# Substitutions in an antibody Fv against a DUF1992 domain-containing protein

The starting design was an antibody Fv that sat across a helical surface of a DUF1992 domain-containing protein from an Acidimicrobiia bacterium. Its heavy chain (HC) supplied most of the interface, and its light chain (LC) met the target around CDR-L2.

Target sequence: MPRPSDDFIEKAITDAIDAGEFSGLPGEGEPIAGLGDSYDPAWWAKSKIQKERAHDREMAVREDLPGLLRRAFAADTEGEAATRFSAINATLAAAAIPRLDEEALLDKWRRAQRP

Starting design: VH: QVQLVQSGAEVKKPGSSVKVSCKASGGTLSSLTFGWVRQAPGQGLEWVGSVSTTRGTANYARKFQGRVTITADKSSNIAYMELTSLRFEDTAVYYCARADFRHGLIKGEIEGIDLDVWGQGTTVTVSS VL: QSALTQPPSASGSPGQSVTISCTGTYNDIGGGKDVSWYQQHAGKVPKLMIFEKGRRSSGVPDRFSGSKSGNTASLTVSGLQAEDEADYYCSSWDSSLNALVFGGGTKLTVL

The predicted pose of the binder on its target:
Amino acid sequence: MPRPSDDFIEKAITDAIDAGEFSGLPGEGEPIAGLGDSYDPAWWAKSKIQKERAHDREMAVREDLPGLLRRAFAADTEGEAATRFSAINATLAAAAIPRLDEEALLDKWRRAQRP
Amino acid sequence: QVQLVQSGAEVKKPGSSVKVSCKASGGTLSSLTFGWVRQAPGQGLEWVGSVSTTRGTANYARKFQGRVTITADKSSNIAYMELTSLRFEDTAVYYCARADFRHGLIKGEIEGIDLDVWGQGTTVTVSS
Amino acid sequence: QSALTQPPSASGSPGQSVTISCTGTYNDIGGGKDVSWYQQHAGKVPKLMIFEKGRRSSGVPDRFSGSKSGNTASLTVSGLQAEDEADYYCSSWDSSLNALVFGGGTKLTVL
């Protein structure tokens, strides 16, 4: 079985991650502050904890992403590759990170199989 | 091919410090986690810690907490491991490696770390 | 504190199968953590062989396989060849130590 070029695969991974970084996970859409009649200190503490937990999940997934992509590109068959790319997007969705283009990734996997 | 090239061998006195560098090269490298593992003469492998250019923060094995600082420069793809208050038992070959982390979805806990590319090693000898 | 226990040595004749065990605790293998296996020839840097749920690293022959059950992982080398003579280390994450822990290593000798 032909192996993909390591340089080609590393570039494909880098390009996919860089595209995701430009899309970003925006901090936009913060709740409208000041419309309520009373201050709720528990609300502020809960909001901060939720943001910290969301950030931690995002950073963990982004840290995992290069390895996840390398393992997907190492798949021996197109079906296996497609399954792994789909699983990566499920992981990204669970962390509120924009999805990667599965068909573009799969096309790159196909190209890496050719001599 | 991704390669990790480390700085040269060091001979240090007890109580001093050493700083080992590890440069990643080859391909386009936008995100790396560098792991550090040491191996004393005739002994097995021991984890020191890691740093992620994605997170910008380091993780240290509890044994080394307070004596080790691991940093990375994303623009140059160089990681550094500095170990202070050197002792005779710190004599070892120090390896950097590319670390692929896998975290669990529910709690975000580390489920695995794979070290798939290794540097050539840097021998640090602590001798009086 | 958890530690991964490996036999210090293992041996087999060419063509035989050898299994190297790696036993941990609830803090690592028994806690559902993945097990990785590294091969180190004398004077060489370690090489990742097996990771995740028994997945082989690129270029590793299919005669190398890994499995785990409970607190114990196993590396099996079938069709033993002379070049398989090396030290083998298992590893797993231990959250209580905040460290990747390694086994003590198994020297595999091909007779």

Every structure and every effect on binding described here came from a computational prediction of the interface, and none was measured. Numbering is sequential along each chain and follows no antibody scheme. Binder residues are marked HC or LC.

HC Q1, HC V2 and HC T28 lay along the target's N-terminal helix, against D6, D7, E10 and T14. In CDR-H2, HC T54 rested on target R62, while HC R55 touched target M59 and formed a salt bridge with E63. From CDR-H3, HC R98 paired with target E10, HC D100 and HC D116 paired with target R70, and HC F101 and HC H103 covered target A60, E63 and D64. LC F51, LC E52 and LC R55 gathered around target R71.

## HC D100L

HC D100L, in CDR-H3, underperformed the starting design in silico. The aspartate had lain against target G67 and formed a salt bridge with R70, whereas leucine only grazed target P66, G67 and R70. A new contact between HC S31 and target I17 did not compensate. The likely cost was trading a charge pair for a nonpolar side chain that found little to rest on.

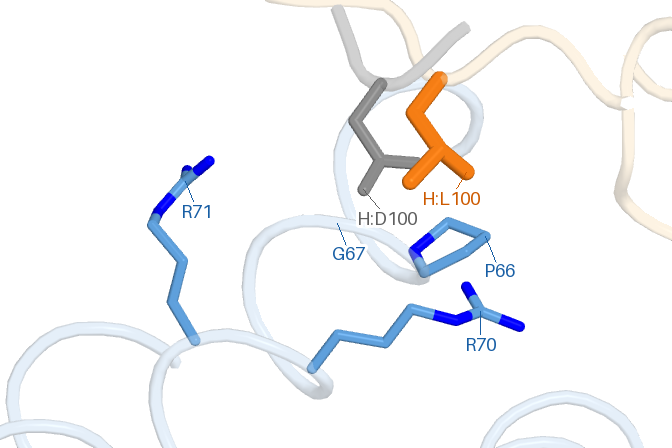
HC D100L near target P66, G67, R70 and R71, with the old side chain in gray, the new one in orange and target residues in blue. In every panel, a dashed line is a polar contact in that particular model; only those that persist from model to model count as bonds in the text.

## LC R55D

The CDR-L2 mutant LC R55D was on a par with the starting design and was not kept. Arginine had leaned on target R71 while sitting close to the like charge of target R84. Aspartate made no lasting contact with the target, so relief from repulsion may have roughly balanced the lost packing.

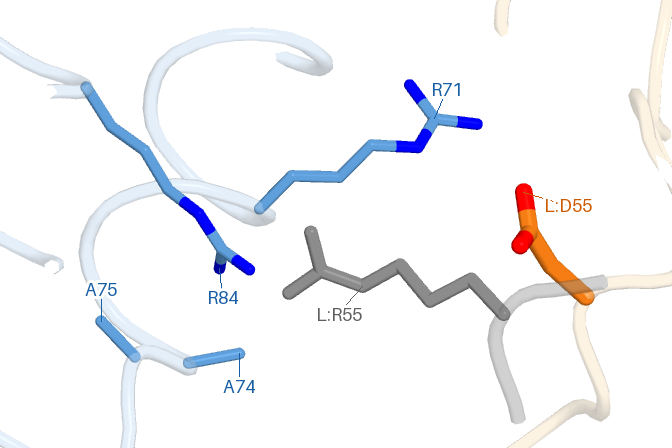
LC R55D with target R71, A74, A75 and R84.

## HC T54L

With HC T54L in CDR-H2, the Fv outperformed the starting design in silico and became the best design so far. Threonine had touched only target R62, but leucine spread across M59, R62 and E63. Its larger aliphatic side chain probably suited the methionine and the hydrocarbon stems of the charged residues. Elsewhere, HC T28 gave up its backbone hydrogen bond to target T14 and settled against E10.

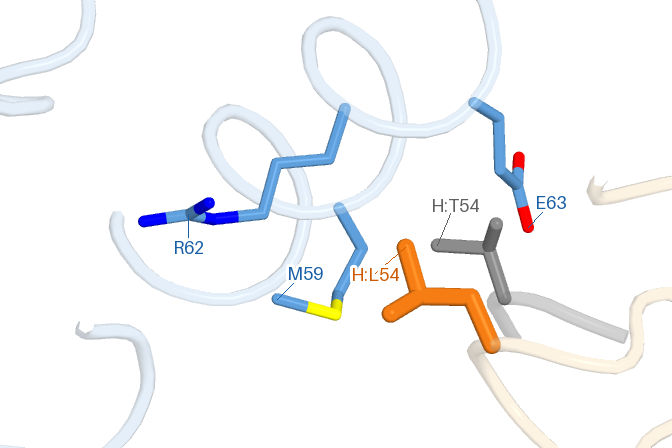
HC T54L beside target M59, R62 and E63.

## HC T28D

HC T28D, in CDR-H1, underperformed the best design so far in silico. Threonine had rested against target E10, and aspartate lay against target T14 instead. A negative charge may have been unwelcome so near the glutamate, although the contacts showed no direct repulsion.

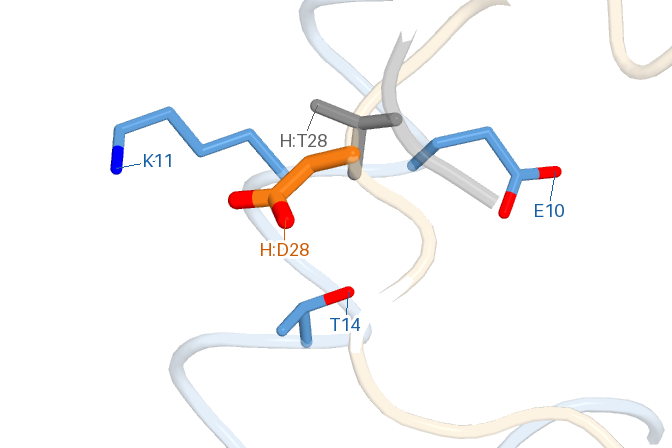
HC T28D with target E10, K11 and T14.

## HC T28L + LC E52K

The double mutant HC T28L + LC E52K underperformed in silico. In CDR-H1, leucine merely brushed target E10 and T14, where threonine had sat against E10. In CDR-L2, glutamate had both touched target R71 and formed a salt bridge with it, while lysine found no stable partner. HC D100 also lost contact with target G67. Reversing a charge beside an arginine was a plausible cause, but the effects of the two substitutions could not be separated.

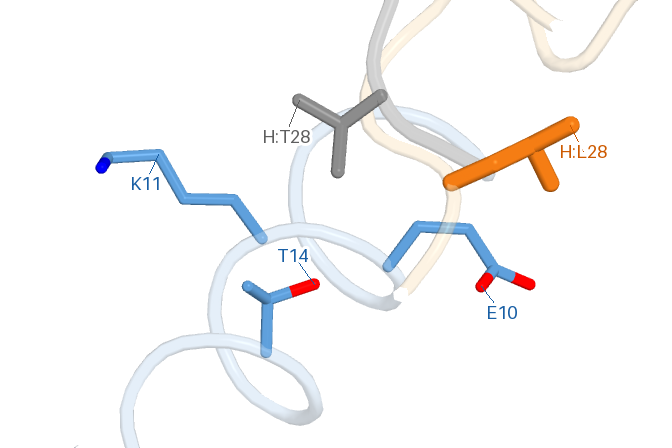
The HC T28L substitution with target E10, K11 and T14.

## HC L54Q

In silico, HC L54Q underperformed the leucine-bearing best design so far. Glutamine kept the contact with target R62 but lost those with M59 and E63, and HC T28 came away from target E10. Glutamine is long enough to cover a similar area, which suggested that leucine's nonpolar, branched end mattered more than reach at this CDR-H2 position.

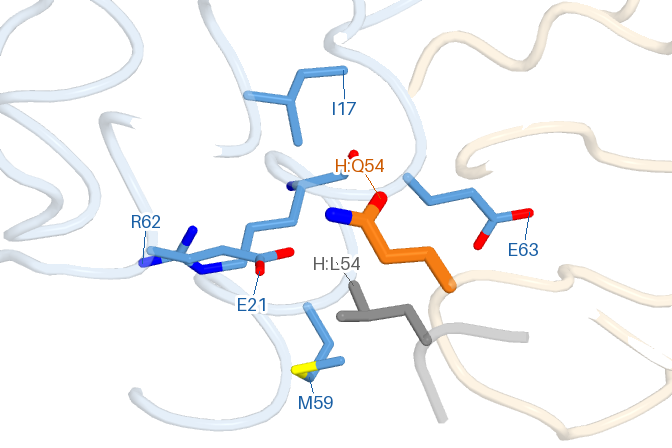
HC L54Q with target M59, R62 and E63, as well as I17 and E21.

## HC L54Y

An aromatic residue at the same site, HC L54Y, also underperformed in silico. Tyrosine lay against target M59 and R62 but not E63. HC R55 stopped packing against target E63 too, and HC T28 lost target E10. The ring may have been too bulky or rigid to let the loop seat as before. Leucine was retained.

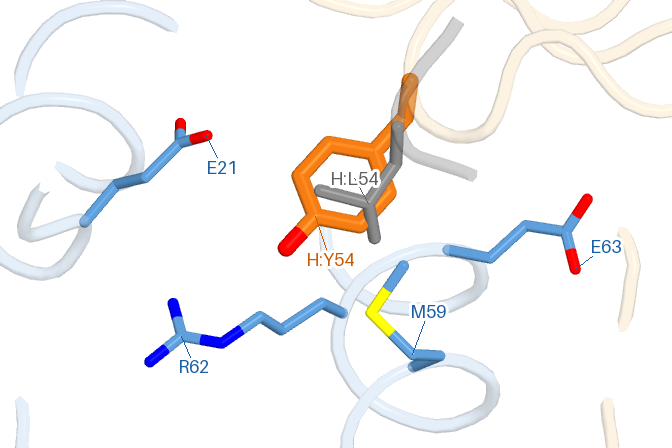
HC L54Y with target E21, M59, R62 and E63.

## HC H103N

The CDR-H3 mutant HC H103N underperformed the best design so far in silico. Like histidine, asparagine touched target A60 and D64 and hydrogen-bonded to D64 through both backbone and side chain. The local contacts therefore did not explain the result, although the binder shifted on the target and HC T28 lost its contact with target E10.

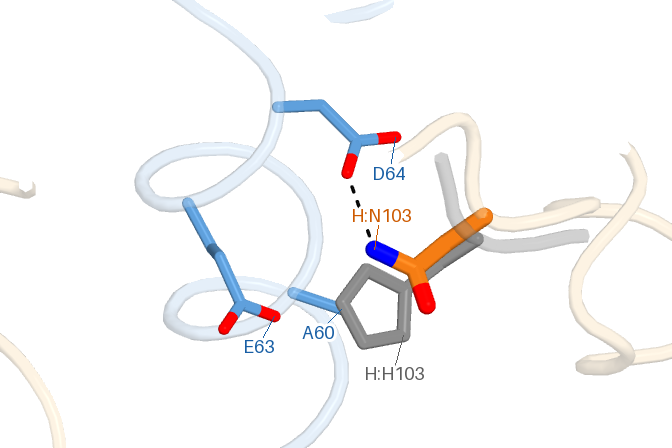
HC H103N beside target A60, E63 and D64.

## HC R98L

HC R98L, at the base of CDR-H3, underperformed by a wide margin in silico. Arginine had formed a salt bridge with target E10 and lain against target R70 despite their shared charge. With leucine, the Fv could not be placed reliably on the target, so no new contacts could be read. The arginine may have anchored the binder by engaging both helices at once.

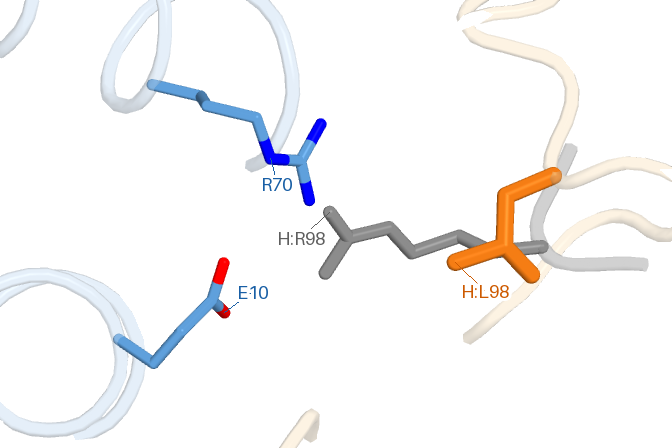
HC R98L with target E10 and R70.

## LC F51L

The framework substitution LC F51L left predicted performance about unchanged and was not carried forward. Leucine rested against target R71 as phenylalanine had, suggesting that this contact did not require an aromatic ring. HC L105 gained a backbone hydrogen bond to target R57, and LC R55 a salt bridge with target E80, without a net benefit.

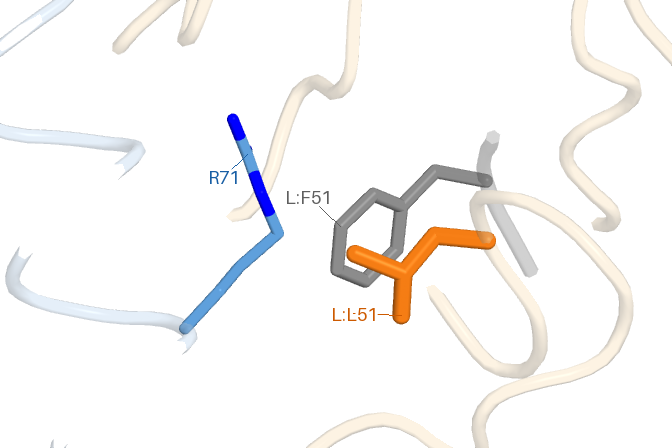
LC F51L next to target R71.

## HC L29P

HC L29P, in CDR-H1, underperformed in silico. Leucine had made only glancing contact with target E10, and proline's contacts with target E10, T14 and R70 were similarly faint. HC S30 gained a hydrogen bond to target D18, while HC T28 lost target E10. Proline restricts the backbone, so the cost may have come from a change in loop shape.

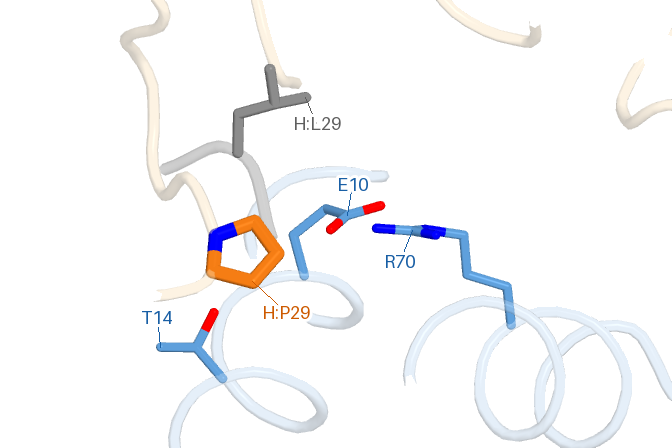
HC L29P with target E10, T14 and R70, the old binder superimposed on the new pose.

## HC R102F

The CDR-H3 mutant HC R102F outperformed the best design so far in silico, and the substitution was kept alongside HC T54L. Arginine had pressed against target R71, bringing positive charges together. Phenylalanine kept that contact and extended it to target G67 and L68, probably removing repulsion while covering a nonpolar patch of the helix.

The binder also shifted. LC D34 formed a salt bridge with target R71, LC E52 formed one with target R84, and LC R55 hydrogen-bonded to the backbone of target A74. In exchange, HC T28 left target E10, HC H103 left target A60, and HC R55 lost its salt bridge with target E63.

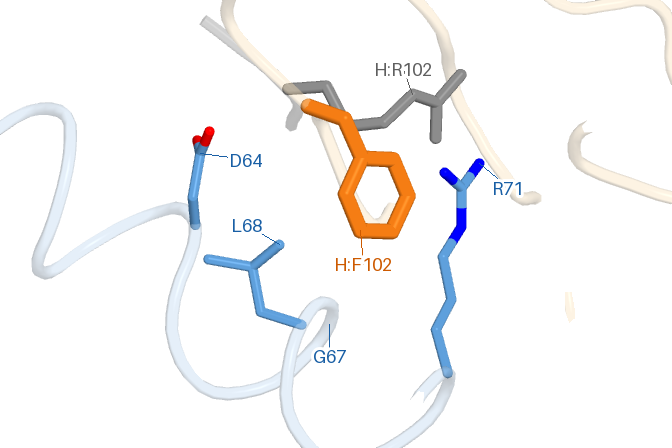
HC R102F with target D64, G67, L68 and R71.

## LC E52R

LC E52R greatly underperformed the new best design so far in silico. This CDR-L2 glutamate had formed salt bridges with target R71 and R84. Arginine still touched R71 but put a positive charge beside it, and that switch from attraction to repulsion was the likely cause. Around it, LC R55 moved from target A74 onto R84, and HC R55 exchanged a salt bridge with target D56 for one with E63.

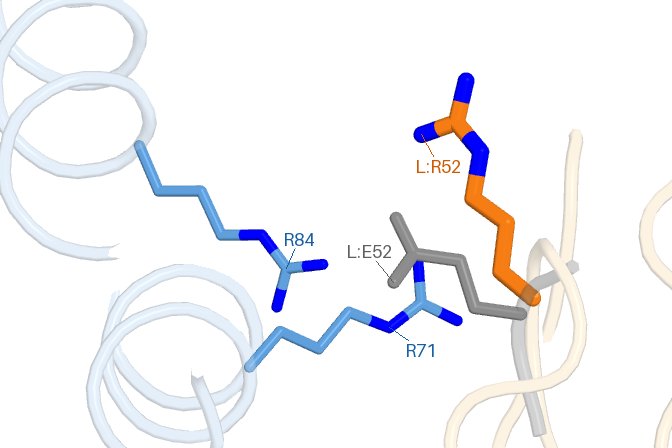
LC E52R with target R71 and R84.

## HC S52E

In CDR-H2, HC S52E underperformed heavily in silico. Serine had hydrogen-bonded to target E63, whereas glutamate set a negative charge against it. HC L54 and HC R55 both lost their packing against target E63 as well. Repulsion, crowding or both could have disturbed this part of the interface.

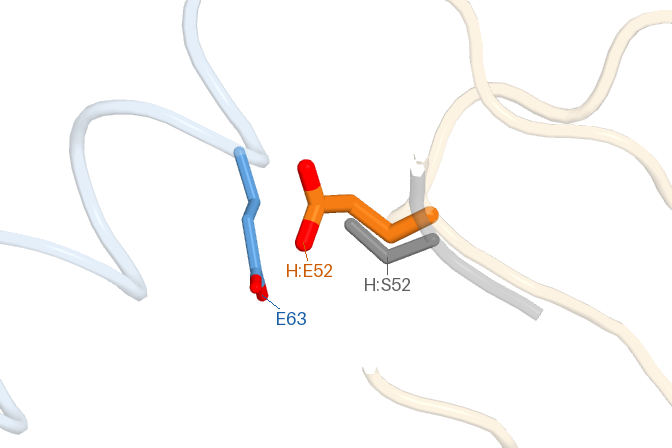
HC S52E next to target E63.

## HC T33R + LC R55K

Together, HC T33R + LC R55K outperformed the best design so far in silico, and both were carried forward. In CDR-H1, threonine had made no consistent contact, while arginine lay against target E63 and formed salt bridges with E63 and D64. In CDR-L2, lysine kept the former arginine's salt bridges with target D76 and E80 and remained near the like charge of R84, but lost the packing and hydrogen bond at target A74.

HC S31 also came against target E63. HC R55 touched target A60 and moved its salt bridge from D56 to E63, while HC H103 lost its packing and backbone hydrogen bond with target D64. The new charge pairs made HC T33R a plausible source of the gain, but neither substitution was tested alone.

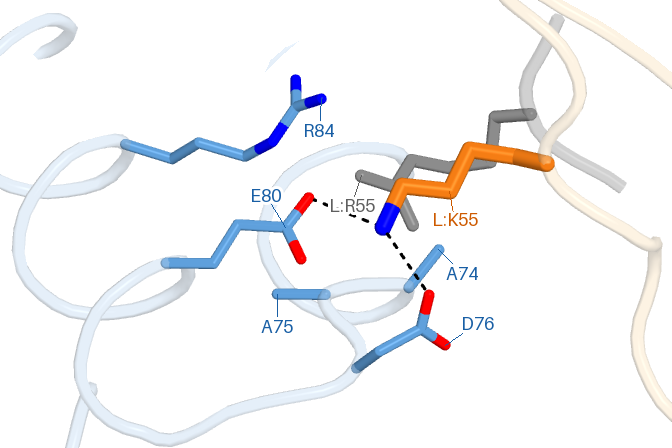
The LC R55K substitution with target A74, A75, D76, E80 and R84.

## HC S52K

HC S52K underperformed the best design so far by a large margin in silico. Lysine replaced serine's hydrogen bond to target E63 with packing and a salt bridge. However, HC R33 lost its own salt bridge with E63 and HC L54 lost target R62, while HC R55 regained target D56. Since long side chains of either charge fared badly at this CDR-H2 position, limited room was a likelier explanation than charge alone.

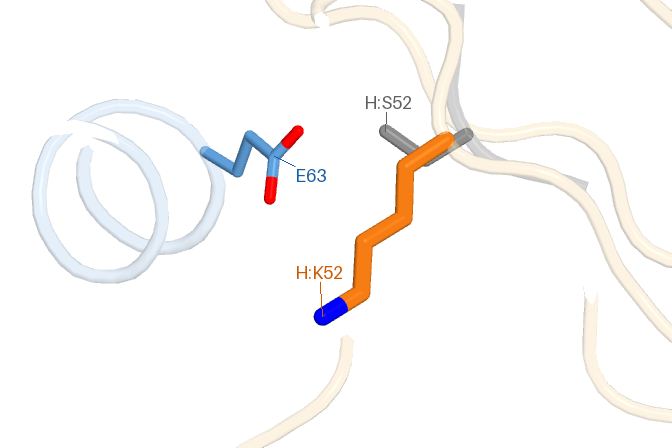
HC S52K next to target E63.

## HC T28G

HC T28G roughly matched the best design so far in silico and was not adopted. By this stage the CDR-H1 threonine was hydrogen-bonding to target E10 and T14 and resting against I13. Glycine only skimmed target T14, and HC S31 lost its contacts with target E63 and P66. The contacts did not explain why these losses cost so little.

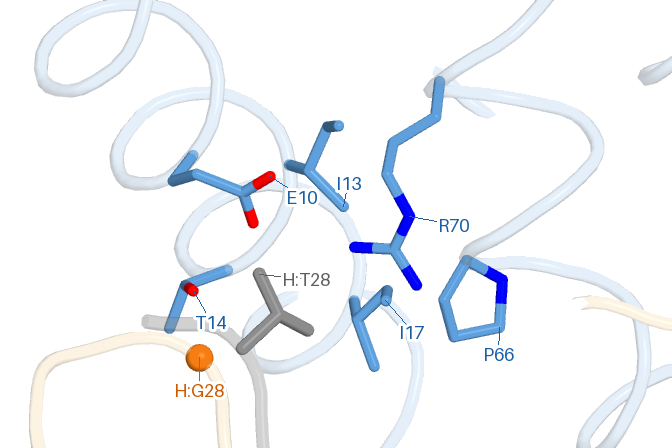
HC T28G with target E10, I13, T14, I17, P66 and R70.

## The final design and what the predictions favor

The best design overall carried HC T33R + HC T54L + HC R102F + LC R55K. It far outperformed the starting design in silico, and its interface was predicted with confidence.

Final design: VH: QVQLVQSGAEVKKPGSSVKVSCKASGGTLSSLRFGWVRQAPGQGLEWVGSVSTLRGTANYARKFQGRVTITADKSSNIAYMELTSLRFEDTAVYYCARADFFHGLIKGEIEGIDLDVWGQGTTVTVSS VL: QSALTQPPSASGSPGQSVTISCTGTYNDIGGGKDVSWYQQHAGKVPKLMIFEKGKRSSGVPDRFSGSKSGNTASLTVSGLQAEDEADYYCSSWDSSLNALVFGGGTKLTVL

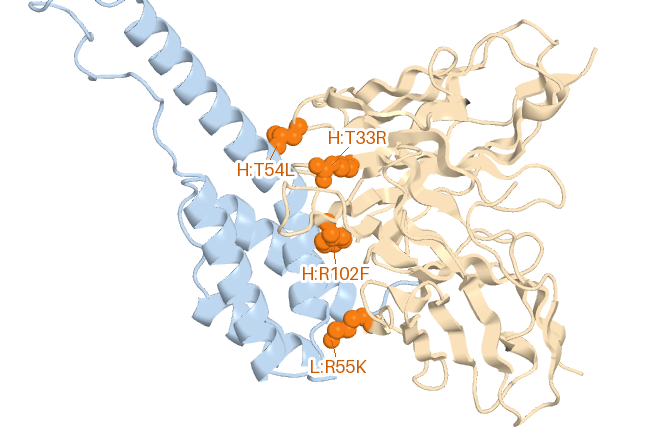
The whole final complex, with the target in pale blue, the binder in pale orange and side chains that differ from the start as orange spheres.

The predictions favored acidic side chains facing the target's basic patch of R70, R71 and R84. HC D100 and HC D116 paired with target R70, HC D114 and LC D34 with target R71, and LC E52 with target R71 and R84. Basic side chains faced the target's acidic sites: HC R98 at E10, HC R33 at E63 and D64, HC R55 at E63, and LC K55 at D76 and E80. Among these, single substitutions gave the strongest support to HC R98 and LC E52.

Between the charge pairs, the predictions favored well-fitted nonpolar residues, with leucine at HC 54 over target M59, R62 and E63, and phenylalanine at HC 102 over target G67, L68 and R71. HC 52 was best left as a small, hydrogen-bonding serine. In the designs where they were tried, leucine at LC 51, aspartate at LC 55 and glycine at HC 28 were tolerated.

The changes to avoid for predicted binding were, above all, a positive charge at LC 52, a long charged side chain at HC 52 and loss of the arginine at HC 98. Leucine at HC 100, glutamine or tyrosine at HC 54, aspartate at HC 28, proline at HC 29 and asparagine at HC 103 were also disfavored.